Fitting an antibody to the helices of ZapA

An arginine sits on a helical face of the cell division protein ZapA, a positive charge with glutamates and hydrophobic side chains for neighbors. This ZapA comes from the Bacteroidota/Chlorobiota group, and the binder is an antibody variable fragment. All structures and binding effects described here are predicted by computer, with none measured at the bench.

The target sequence: MSTTVKIQVLGHTLPLKVADHEAKSIQRVGQFVDETLSEFTEAAKNQPESLVLILGAMRIAETLFGEQRKTEALQTEVRTLRQELESLKKESQEALETAAAQGGASGRAEHEIQDEVISSLTKRLEQLVDAHQTGASGTSAPF

The starting antibody: VH: QVQLQQSGADLVRPGASVKLSCTASGFHLIISTIHWVKQRPEQGLEWIGRILVAFSVPKYAPKFQDKATLTADTSSNTAYLQLSSLTSEDTAVYYCGRIGPYSSWGQGTTLTVSS VL: DIVMTQSQKLMSTSVGDRVSITCKASQIVGTRFAWYQQKPGQSPKPLIYLISYRQTGVPDRFTGSGSGTDFTLTINNVQSDDLADYFCLQYGSIPLTFGAGTKLELK

The two are predicted to dock like this:
Amino acid sequence: MSTTVKIQVLGHTLPLKVADHEAKSIQRVGQFVDETLSEFTEAAKNQPESLVLILGAMRIAETLFGEQRKTEALQTEVRTLRQELESLKKESQEALETAAAQGGASGRAEHEIQDEVISSLTKRLEQLVDAHQTGASGTSAPF
Amino acid sequence: QVQLQQSGADLVRPGASVKLSCTASGFHLIISTIHWVKQRPEQGLEWIGRILVAFSVPKYAPKFQDKATLTADTSSNTAYLQLSSLTSEDTAVYYCGRIGPYSSWGQGTTLTVSS
Amino acid sequence: DIVMTQSQKLMSTSVGDRVSITCKASQIVGTRFAWYQQKPGQSPKPLIYLISYRQTGVPDRFTGSGSGTDFTLTINNVQSDDLADYFCLQYGSIPLTFGAGTKLELK
């Protein structure tokens, strides 16, 4: 199913026929472009509209490149966190196997070992989250 | 990373002028609008003005038209707020920033005007 | 000048609550309306622009709404990290004008 969305940019109306599920996102794109361009419109009253469009496009491109750099940094951090998780899973499995080999007592003793492993993993995850928030919070705010 | 780094705290005498700086990194000042805001505990946040750097076009709140001058130097990626004829009413924290979807703010500069 | 009025200067809440902070403009404001958060000793941090769009990195428990002269910032499931001053800004008409702020504190 499709709908027609009217996009307002610099006082121009652009009717676009899109799928129903795309209507909200294309409106957001139009509003973002219009907000970017409006930054220049008052100051550019004596300038051709093409200059406003060029500066707006440059601003959007600058933001795109900045977001691409942030994405690459986040992908690296995700890979690092996945490697740490696999290491913790290996440690957890080895700890459980050691407890079983030592002739585990009741189910209570096994639960105590599982609790210790969970506590250790939780502490390591908290350290990784804290380090991520310290380094990543600056990259998530600016464009 | 996007950052606006402001000059350090300043202590000045009444009647003098001061020039506060705001250096951009991670984005290009030439295609940006930089706003300046004054904050005092009992007066709240007051908009001083803005400069669209590409055209060197400042706009000021009427209250600040005779007090403030906004400039920018694209070679150093730095915006400036100059305050003239300083009085105790100019004692405040001054912020530079961008508004809207690209919003980012400097850490602020504390200005103290004292005899 | 457009005067932005935040009628509640101080709001007490508990962790997990839902809080609504209001801002009323003296004249009709278009879509260029924003919300900012400020903690003691820090610069203003952007939360919302264009009435309802969250800035990058802002949790989805923050929502903005309103039109015309009446605007609302809603915080669902308040966390201790959300205890701060909140102020509105209209940025569509010069001079840009801020609300006086609403302080959110824990009961």
């Amino acid at each position: 199913m499709s709908t027609t969305v009217k996009i307002q940019v610099l006082g121009h109306t652009l009717p676009l026929k899109v799928a129903d599920h795309e209507a909200k996102s294309i409106q957001r794109v139009g509003q973002f472009v219009d907000e970017t361009l409006s930054e220049f419109t008052e100051a550019a009253k004596n300038q051709p509209e093409s200059l406003v469009l060029i500066l707006g496009a440059m601003r959007i491109a600058e933001t795109l490149f900045g977001e691409q750099r942030k994405t690459e940094a986040l992908q690296t951090e995700v890979r690092t966190l996945r490697q740490e998780l696999e290491s913790l899973k290996k440690e957890s499995q080895e700890a459980l196997e050691t407890a079983a080999a030592q002739g585990g007592a009741s189910g209570r003793a096994e639960h105590e070992i599982q609790d210790e492993v969970i506590s250790s993993l939780t502490k390591r995850l908290e350290q990784l989250v804290d380090a991520h928030q310290t380094g990543a919070s600056g990259t998530s705010a600016p464009f | 990373q996007v950052q606006l780094q402001q000059s350090g705290a300043d202590l000045v005498r009444p009647g003098a002028s001061v020039k506060l700086s705001c250096t951009a990194s991670g984005f290009h000042l030439i295609i940006s609008t930089i706003h300046w805001v004054k904050q005092r505990p009992e007066q709240g946040l007051e908009w001083i003005g803005r400069i669209l750097v590409a055209f060197s076009v400042p706009k000021y709140a009427p209250k600040f038209q005779d007090k403030a001058t906004l400039t920018a130097d694209t070679s150093s990626n730095t915006a400036y707020l100059q305050l003239s004829s300083l009085t105790s009413e100019d004692t405040a924290v001054y912020y530079c920033g961008r508004i809207g979807p690209y919003s980012s703010w400097g850490q602020g500069t504390t200005l103290t005007v004292s005899s | 000048d457009i005067v932005m009025t935040q009628s509640q200067k101080l709001m007490s809440t508990s962790v997990g609550d839902r809080v609504s902070i209001t801002c009323k403009a003296s004249q009709i404001v278009g879509t260029r309306f924003a919300w900012y958060q400020q903690k003691p000793g820090q610069s203003p941090k952007p939360l919302i622009y264009l009435i309802s769009y969250r800035q990058t990195g802002v949790p989805d428990r923050f929502t903005g709404s309103g039109s015309g002269t009446d605007f609302t910032l809603t915080i669902n499931n308040v966390q201790s990290d959300d205890l701060a001053d909140y102020f509105c800004l209209q940025y569509g008409s010069i001079p840009l004008t801020f609300g006086a702020g609403t302080k959110l504190e824990l009961k």

Numbering runs sequentially along each chain. Antibody residues are marked heavy or light, and all others, including that arginine, Arg59, belong to ZapA. Each mutant is built on and compared with the template, the best design up to that point.

The first mutant has asparagine in place of heavy Ser32, which only grazes Glu39 and Arg59, and histidine in place of light Gln55, which has no lasting contact. The pair is computed to be favorable and becomes the template. The antibody shifts, and heavy Asn32 lies against Arg59, hydrogen bonding to both it and Glu62. An amide can accept and donate hydrogen bonds, which suits these oppositely charged neighbors. Light His55 makes no contact, so the asparagine is the likelier cause, though it is not tested alone.

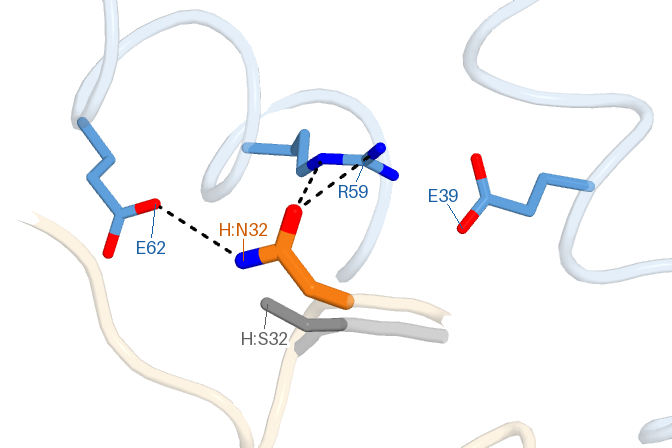
Asparagine in place of heavy Ser32 near Glu39, Arg59 and Glu62, with the old side chain gray, the new one orange and target residues blue. Here and below, any dashes link polar atoms that lie close in one sampled model; the text counts only contacts that most of the models share.

Next come valine in place of heavy Ile99 and asparagine in place of light Thr31, neither of which steadily touches ZapA. The computed effect is neutral, and the template stays. The new side chains also make no lasting contact, which probably explains the indifference.

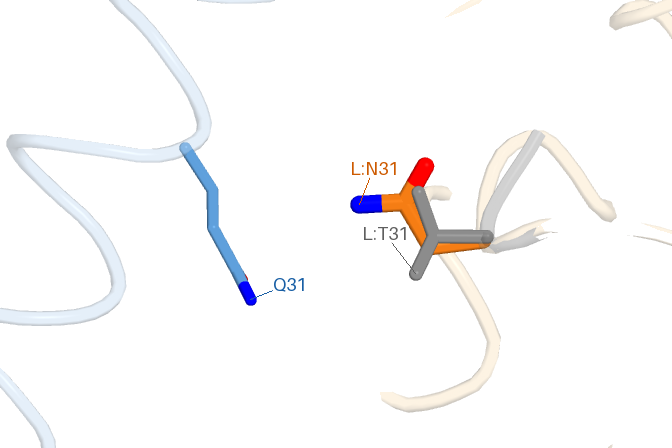
Asparagine in place of light Thr31, shown with Gln31 of ZapA.

Another mutant puts phenylalanine in place of both heavy His28 and light Ile94. The histidine rests on Glu62 and hydrogen bonds to it through side chain and backbone, while the isoleucine has no steady partner. This too is computed to be neutral and is set aside. Heavy Phe28 keeps the packing and the backbone bond, and light Phe94 reaches Glu42. The histidine's side-chain bond seems dispensable, unless the new packing offsets its loss.

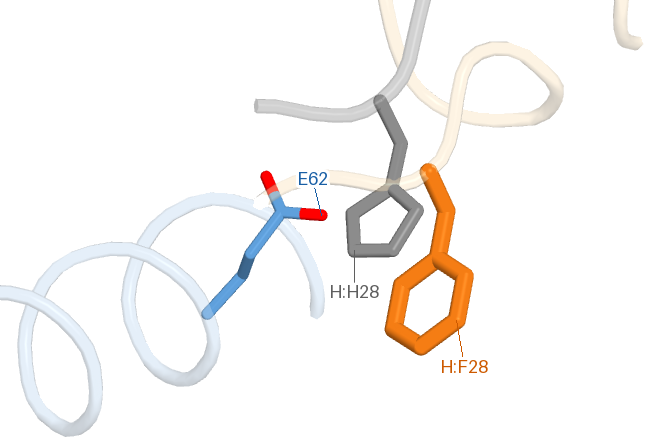
Phenylalanine in place of heavy His28, beside Glu62.

Heavy Phe55 covers Ala44, Gln47, Leu51 and Leu55, a largely hydrophobic patch, while light Tyr53 lies on Arg28 and Gln31 and hydrogen bonds to the latter. With valine in place of the phenylalanine and serine in place of the tyrosine, predicted binding is about the same, and the template stands. In a shifted pose, heavy Val55 reaches only Ala43 and Ala44, and light Ser53 loses touch. Apparently neither ring is essential here.

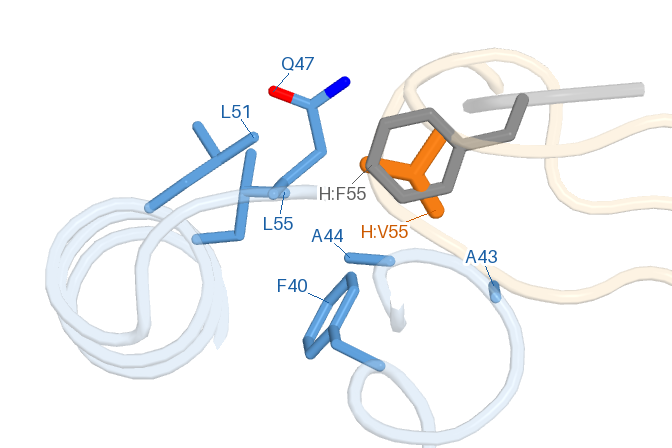
Valine in place of heavy Phe55, with Phe40, Ala43, Ala44, Gln47, Leu51 and Leu55.

Then serine goes in place of heavy Arg50, which now just brushes Glu42, and of heavy Arg98, which sits near the like charge of Arg59. The computation finds this unfavorable. Neither serine contacts the target. Relieving a repulsion ought to help, so the contacts explain little, but losing two positive charges may weaken attraction to this glutamate-rich surface.

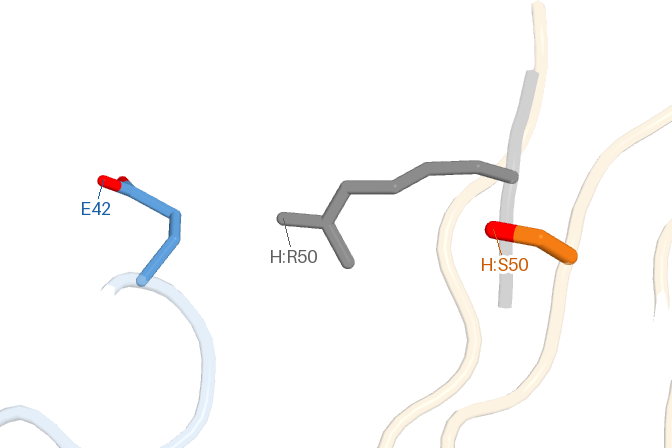
Serine in place of heavy Arg50, near Glu42.

A triple mutant has phenylalanine in place of heavy His28, leucine in place of heavy Phe55 and serine in place of heavy Pro101. The first two old residues sit on Glu62 and the hydrophobic patch, and the proline touches Phe32 and Glu35. The set is computed to be favorable, and all three substitutions enter the template. As the pose moves, heavy Phe28 stays on Glu62 and heavy Leu55 settles against Phe40, Ala43 and Leu55 of ZapA. Heavy Ser101 still touches Phe32 and adds side-chain and backbone hydrogen bonds to Glu35. Proline can donate neither, making this a plausible source of the gain, although the credit cannot be divided.

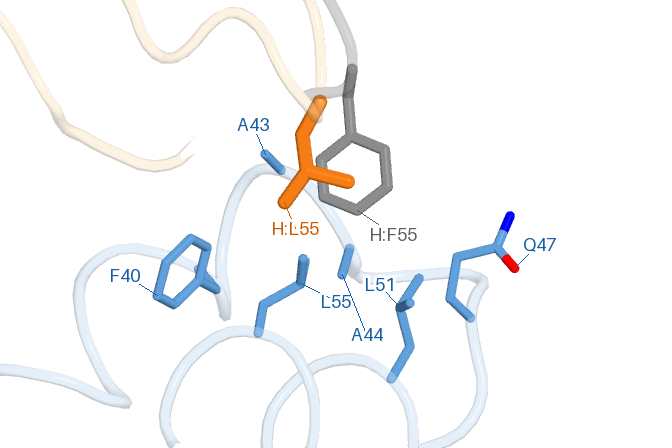
Leucine in place of heavy Phe55, among Phe40, Ala43, Ala44, Gln47, Leu51 and Leu55.

The following mutant takes serine in place of heavy Thr33, which hydrogen bonds to Glu39, and asparagine in place of light Tyr53, the partner of Arg28 and Gln31. It is computed to be strongly unfavorable. Heavy Ser33 actually adds contacts with Glu39, while light Asn53 keeps Arg28 but loses the Gln31 bond. Light Tyr49 lets go of Arg28, and heavy Leu55 slips off ZapA's Leu55. These scattered losses may matter, since replacing light Tyr53 was tolerated earlier.

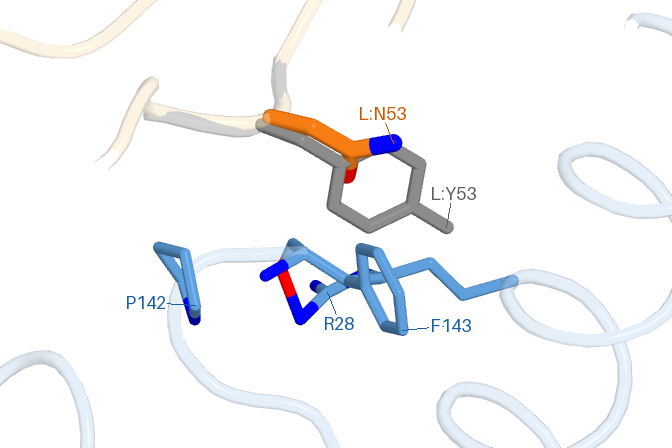
Asparagine in place of light Tyr53, with Arg28, Pro142 and Phe143, the old binder overlaid on the new pose.

Two tyrosines change next, with lysine in place of light Tyr53, from the Arg28 and Gln31 contact, and threonine in place of light Tyr91, which packs against Glu35 and hydrogen bonds to it. Again the computed effect is strongly unfavorable. The lysine hardly reaches its neighbors, the threonine has no steady contact, and heavy Thr33 loses its Glu39 bond as the antibody shifts. Giving up both light chain footholds at once is the likely cost, perhaps compounded by a positive charge near Arg28.

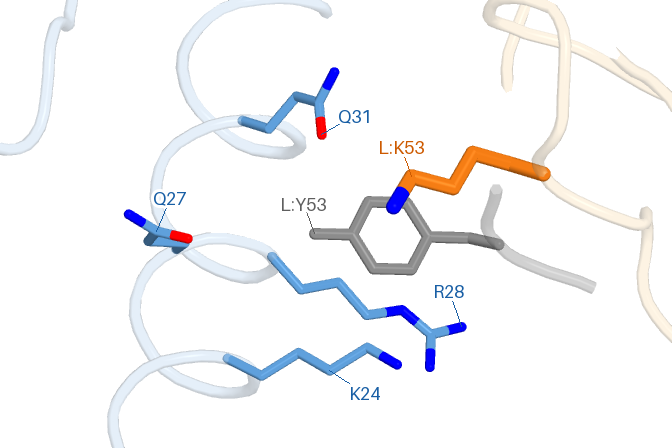
Lysine in place of light Tyr53, with Lys24, Gln27, Arg28 and Gln31.

Heavy Tyr102 lies among Phe32, Thr36, Arg59 and Thr63 and hydrogen bonds to Thr36. One mutant puts glycine in its place, along with leucine in place of the noncontacting heavy Ile30 and serine in place of heavy Thr33, at Glu39. Together they are computed to be highly unfavorable. The leucine touches nothing and the serine again engages Glu39, but glycine surrenders every contact of the ring. That vacancy is the natural suspect, though heavy Ser33 has now appeared in two large setbacks.

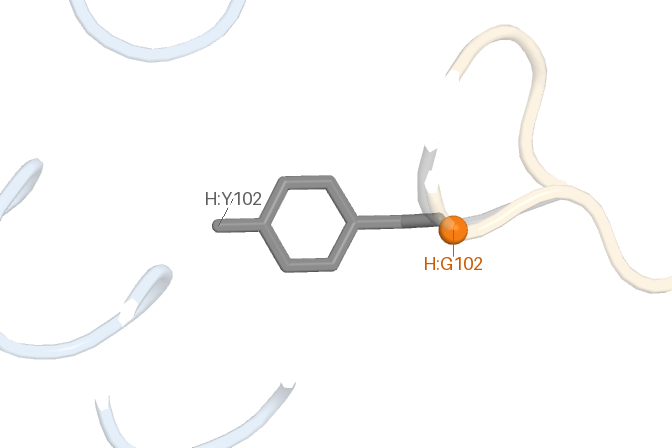
Glycine in place of heavy Tyr102, the old binder overlaid on the new pose, with no target residue near enough to draw.

Three more heavy chain substitutions follow: tryptophan in place of heavy Phe28 at Glu62, serine in place of heavy Asn32 at Arg59 and Glu62, and phenylalanine in place of heavy Leu55 on the hydrophobic patch. The result is computed to be unfavorable. Tryptophan preserves the Glu62 contacts and phenylalanine returns to its earlier partners, but serine forms neither of the asparagine's hydrogen bonds. This fits the idea that the amide bridge is valuable.

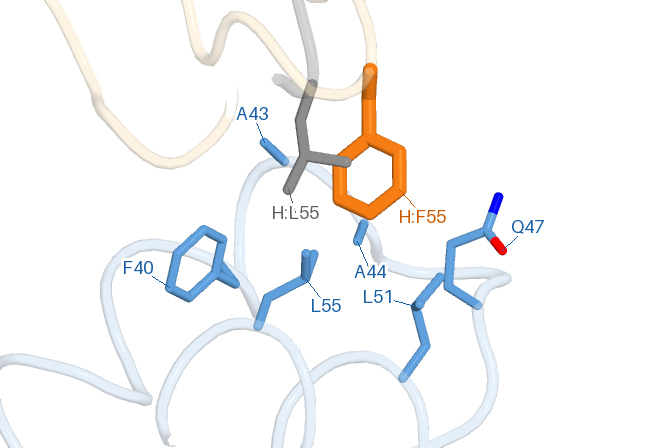
Phenylalanine in place of heavy Leu55, with Phe40, Ala43, Ala44, Gln47, Leu51 and Leu55.

Heavy Phe27 rests against Glu62, and light Tyr49, a framework residue, hydrogen bonds to Arg28. Tyrosine in place of the first and alanine in place of the second are computed to be unfavorable. Heavy Tyr27 packs much as before, whereas alanine cannot reach Arg28, so the missing bond is the more probable cause.

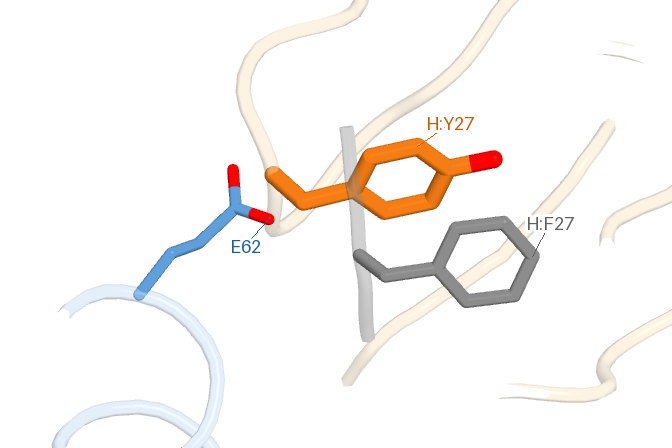
Tyrosine in place of heavy Phe27, next to Glu62.

Valine then goes in place of both heavy Ala54 and heavy Pro58, neither of which has a steady contact. This mutant is computed to be favorable and takes over as the template. Heavy Val54 now meets ZapA's Leu55, and heavy Val57 regains Ala43, although heavy Arg50 loses a salt bridge to Glu42. Fuller coverage of the hydrophobic patch probably helps. Heavy Val58 stays out of contact but could influence the loop's shape.

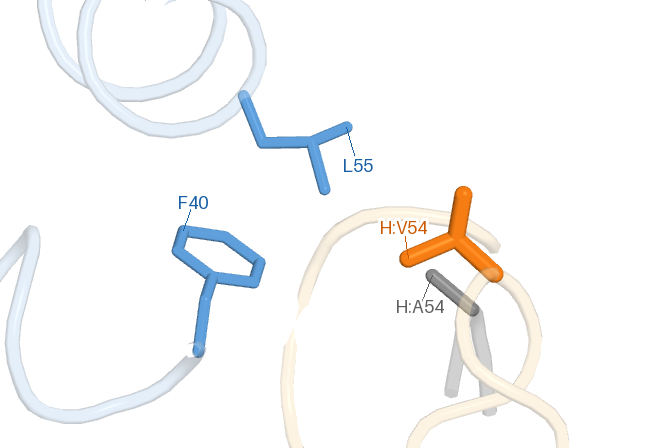
Valine in place of heavy Ala54, with Phe40 and Leu55.

Next, proline in place of heavy Tyr102, with its four target neighbors, accompanies phenylalanine in place of light Leu50, which touches Gln31 and Glu35. The computed outcome is unfavorable. Light Phe50 adds Phe32 to its contacts, but the proline only skims Arg59 and Thr63, the pose shifts, and heavy Ser101 loses its side-chain bond to Glu35. As with glycine, a small residue seems unable to fill the tyrosine's space.

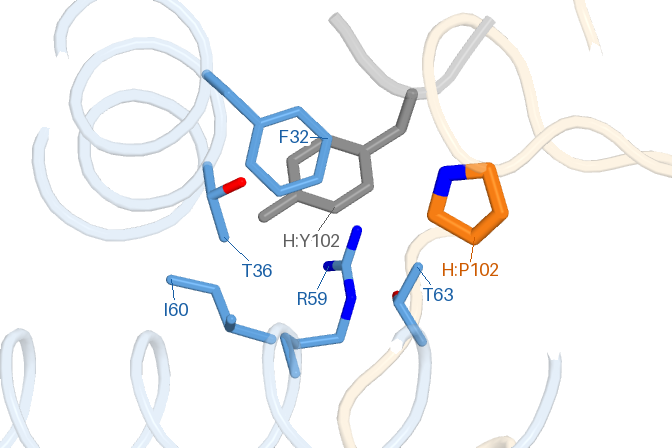
Proline in place of heavy Tyr102, with Phe32, Thr36, Arg59, Ile60 and Thr63.

Glutamate in place of heavy Asn32, the bridge between Arg59 and Glu62, is paired with tyrosine in place of heavy Gly100, which scarcely meets Glu35. The combination is computed to be very unfavorable. Heavy Glu32 forms a salt bridge with Arg59 but sits close to the negative Glu39 and Glu62. Heavy Tyr100 presses against Glu35 and Glu39, while heavy Ile31 and heavy Thr33 lose hydrogen bonds. Repulsion and crowding could each outweigh the salt bridge.

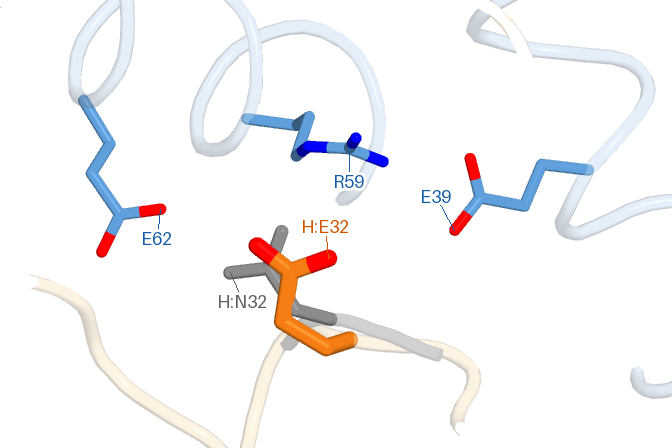
Glutamate in place of heavy Asn32, with Glu39, Arg59 and Glu62.

The best design overall is the template with the two added valines. It carries heavy Phe28, Asn32, Val54, Leu55, Val58 and Ser101, plus light His55. It is computed to be far more favorable than the start, with moderate confidence in the modelled interface.

Its sequence: VH: QVQLQQSGADLVRPGASVKLSCTASGFFLIINTIHWVKQRPEQGLEWIGRILVVLSVVKYAPKFQDKATLTADTSSNTAYLQLSSLTSEDTAVYYCGRIGSYSSWGQGTTLTVSS VL: DIVMTQSQKLMSTSVGDRVSITCKASQIVGTRFAWYQQKPGQSPKPLIYLISYRHTGVPDRFTGSGSGTDFTLTINNVQSDDLADYFCLQYGSIPLTFGAGTKLELK

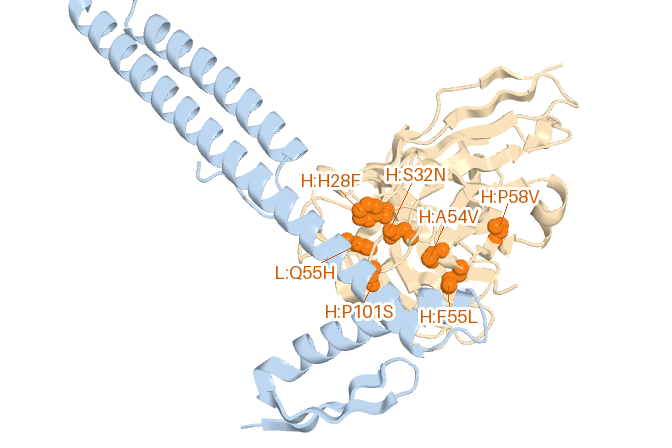
The whole final complex, with ZapA pale blue, the antibody pale orange and side chains that differ from the start as orange spheres.

Against this face of ZapA, the predictions favor a neutral amide at heavy 32 to link Arg59 and Glu62, and tyrosine at heavy 102 to span Phe32, Thr36, Arg59 and Thr63. They favor hydrogen bond donors for the glutamates, with heavy Thr33 at Glu39 and heavy Ser101 and light Tyr91 at Glu35. Aliphatic side chains at heavy 54, 55 and 57 suit the patch around Phe40, Ala43 and Leu55, and light Tyr49 and light Tyr53 cover Arg28 and Gln31. Since every mutant combines substitutions, the warnings are inferences too: avoid a negative charge at heavy 32, bulk at heavy 100, a small residue at heavy 102, removing both heavy Arg50 and heavy Arg98, and stripping the light chain of its contacting tyrosines.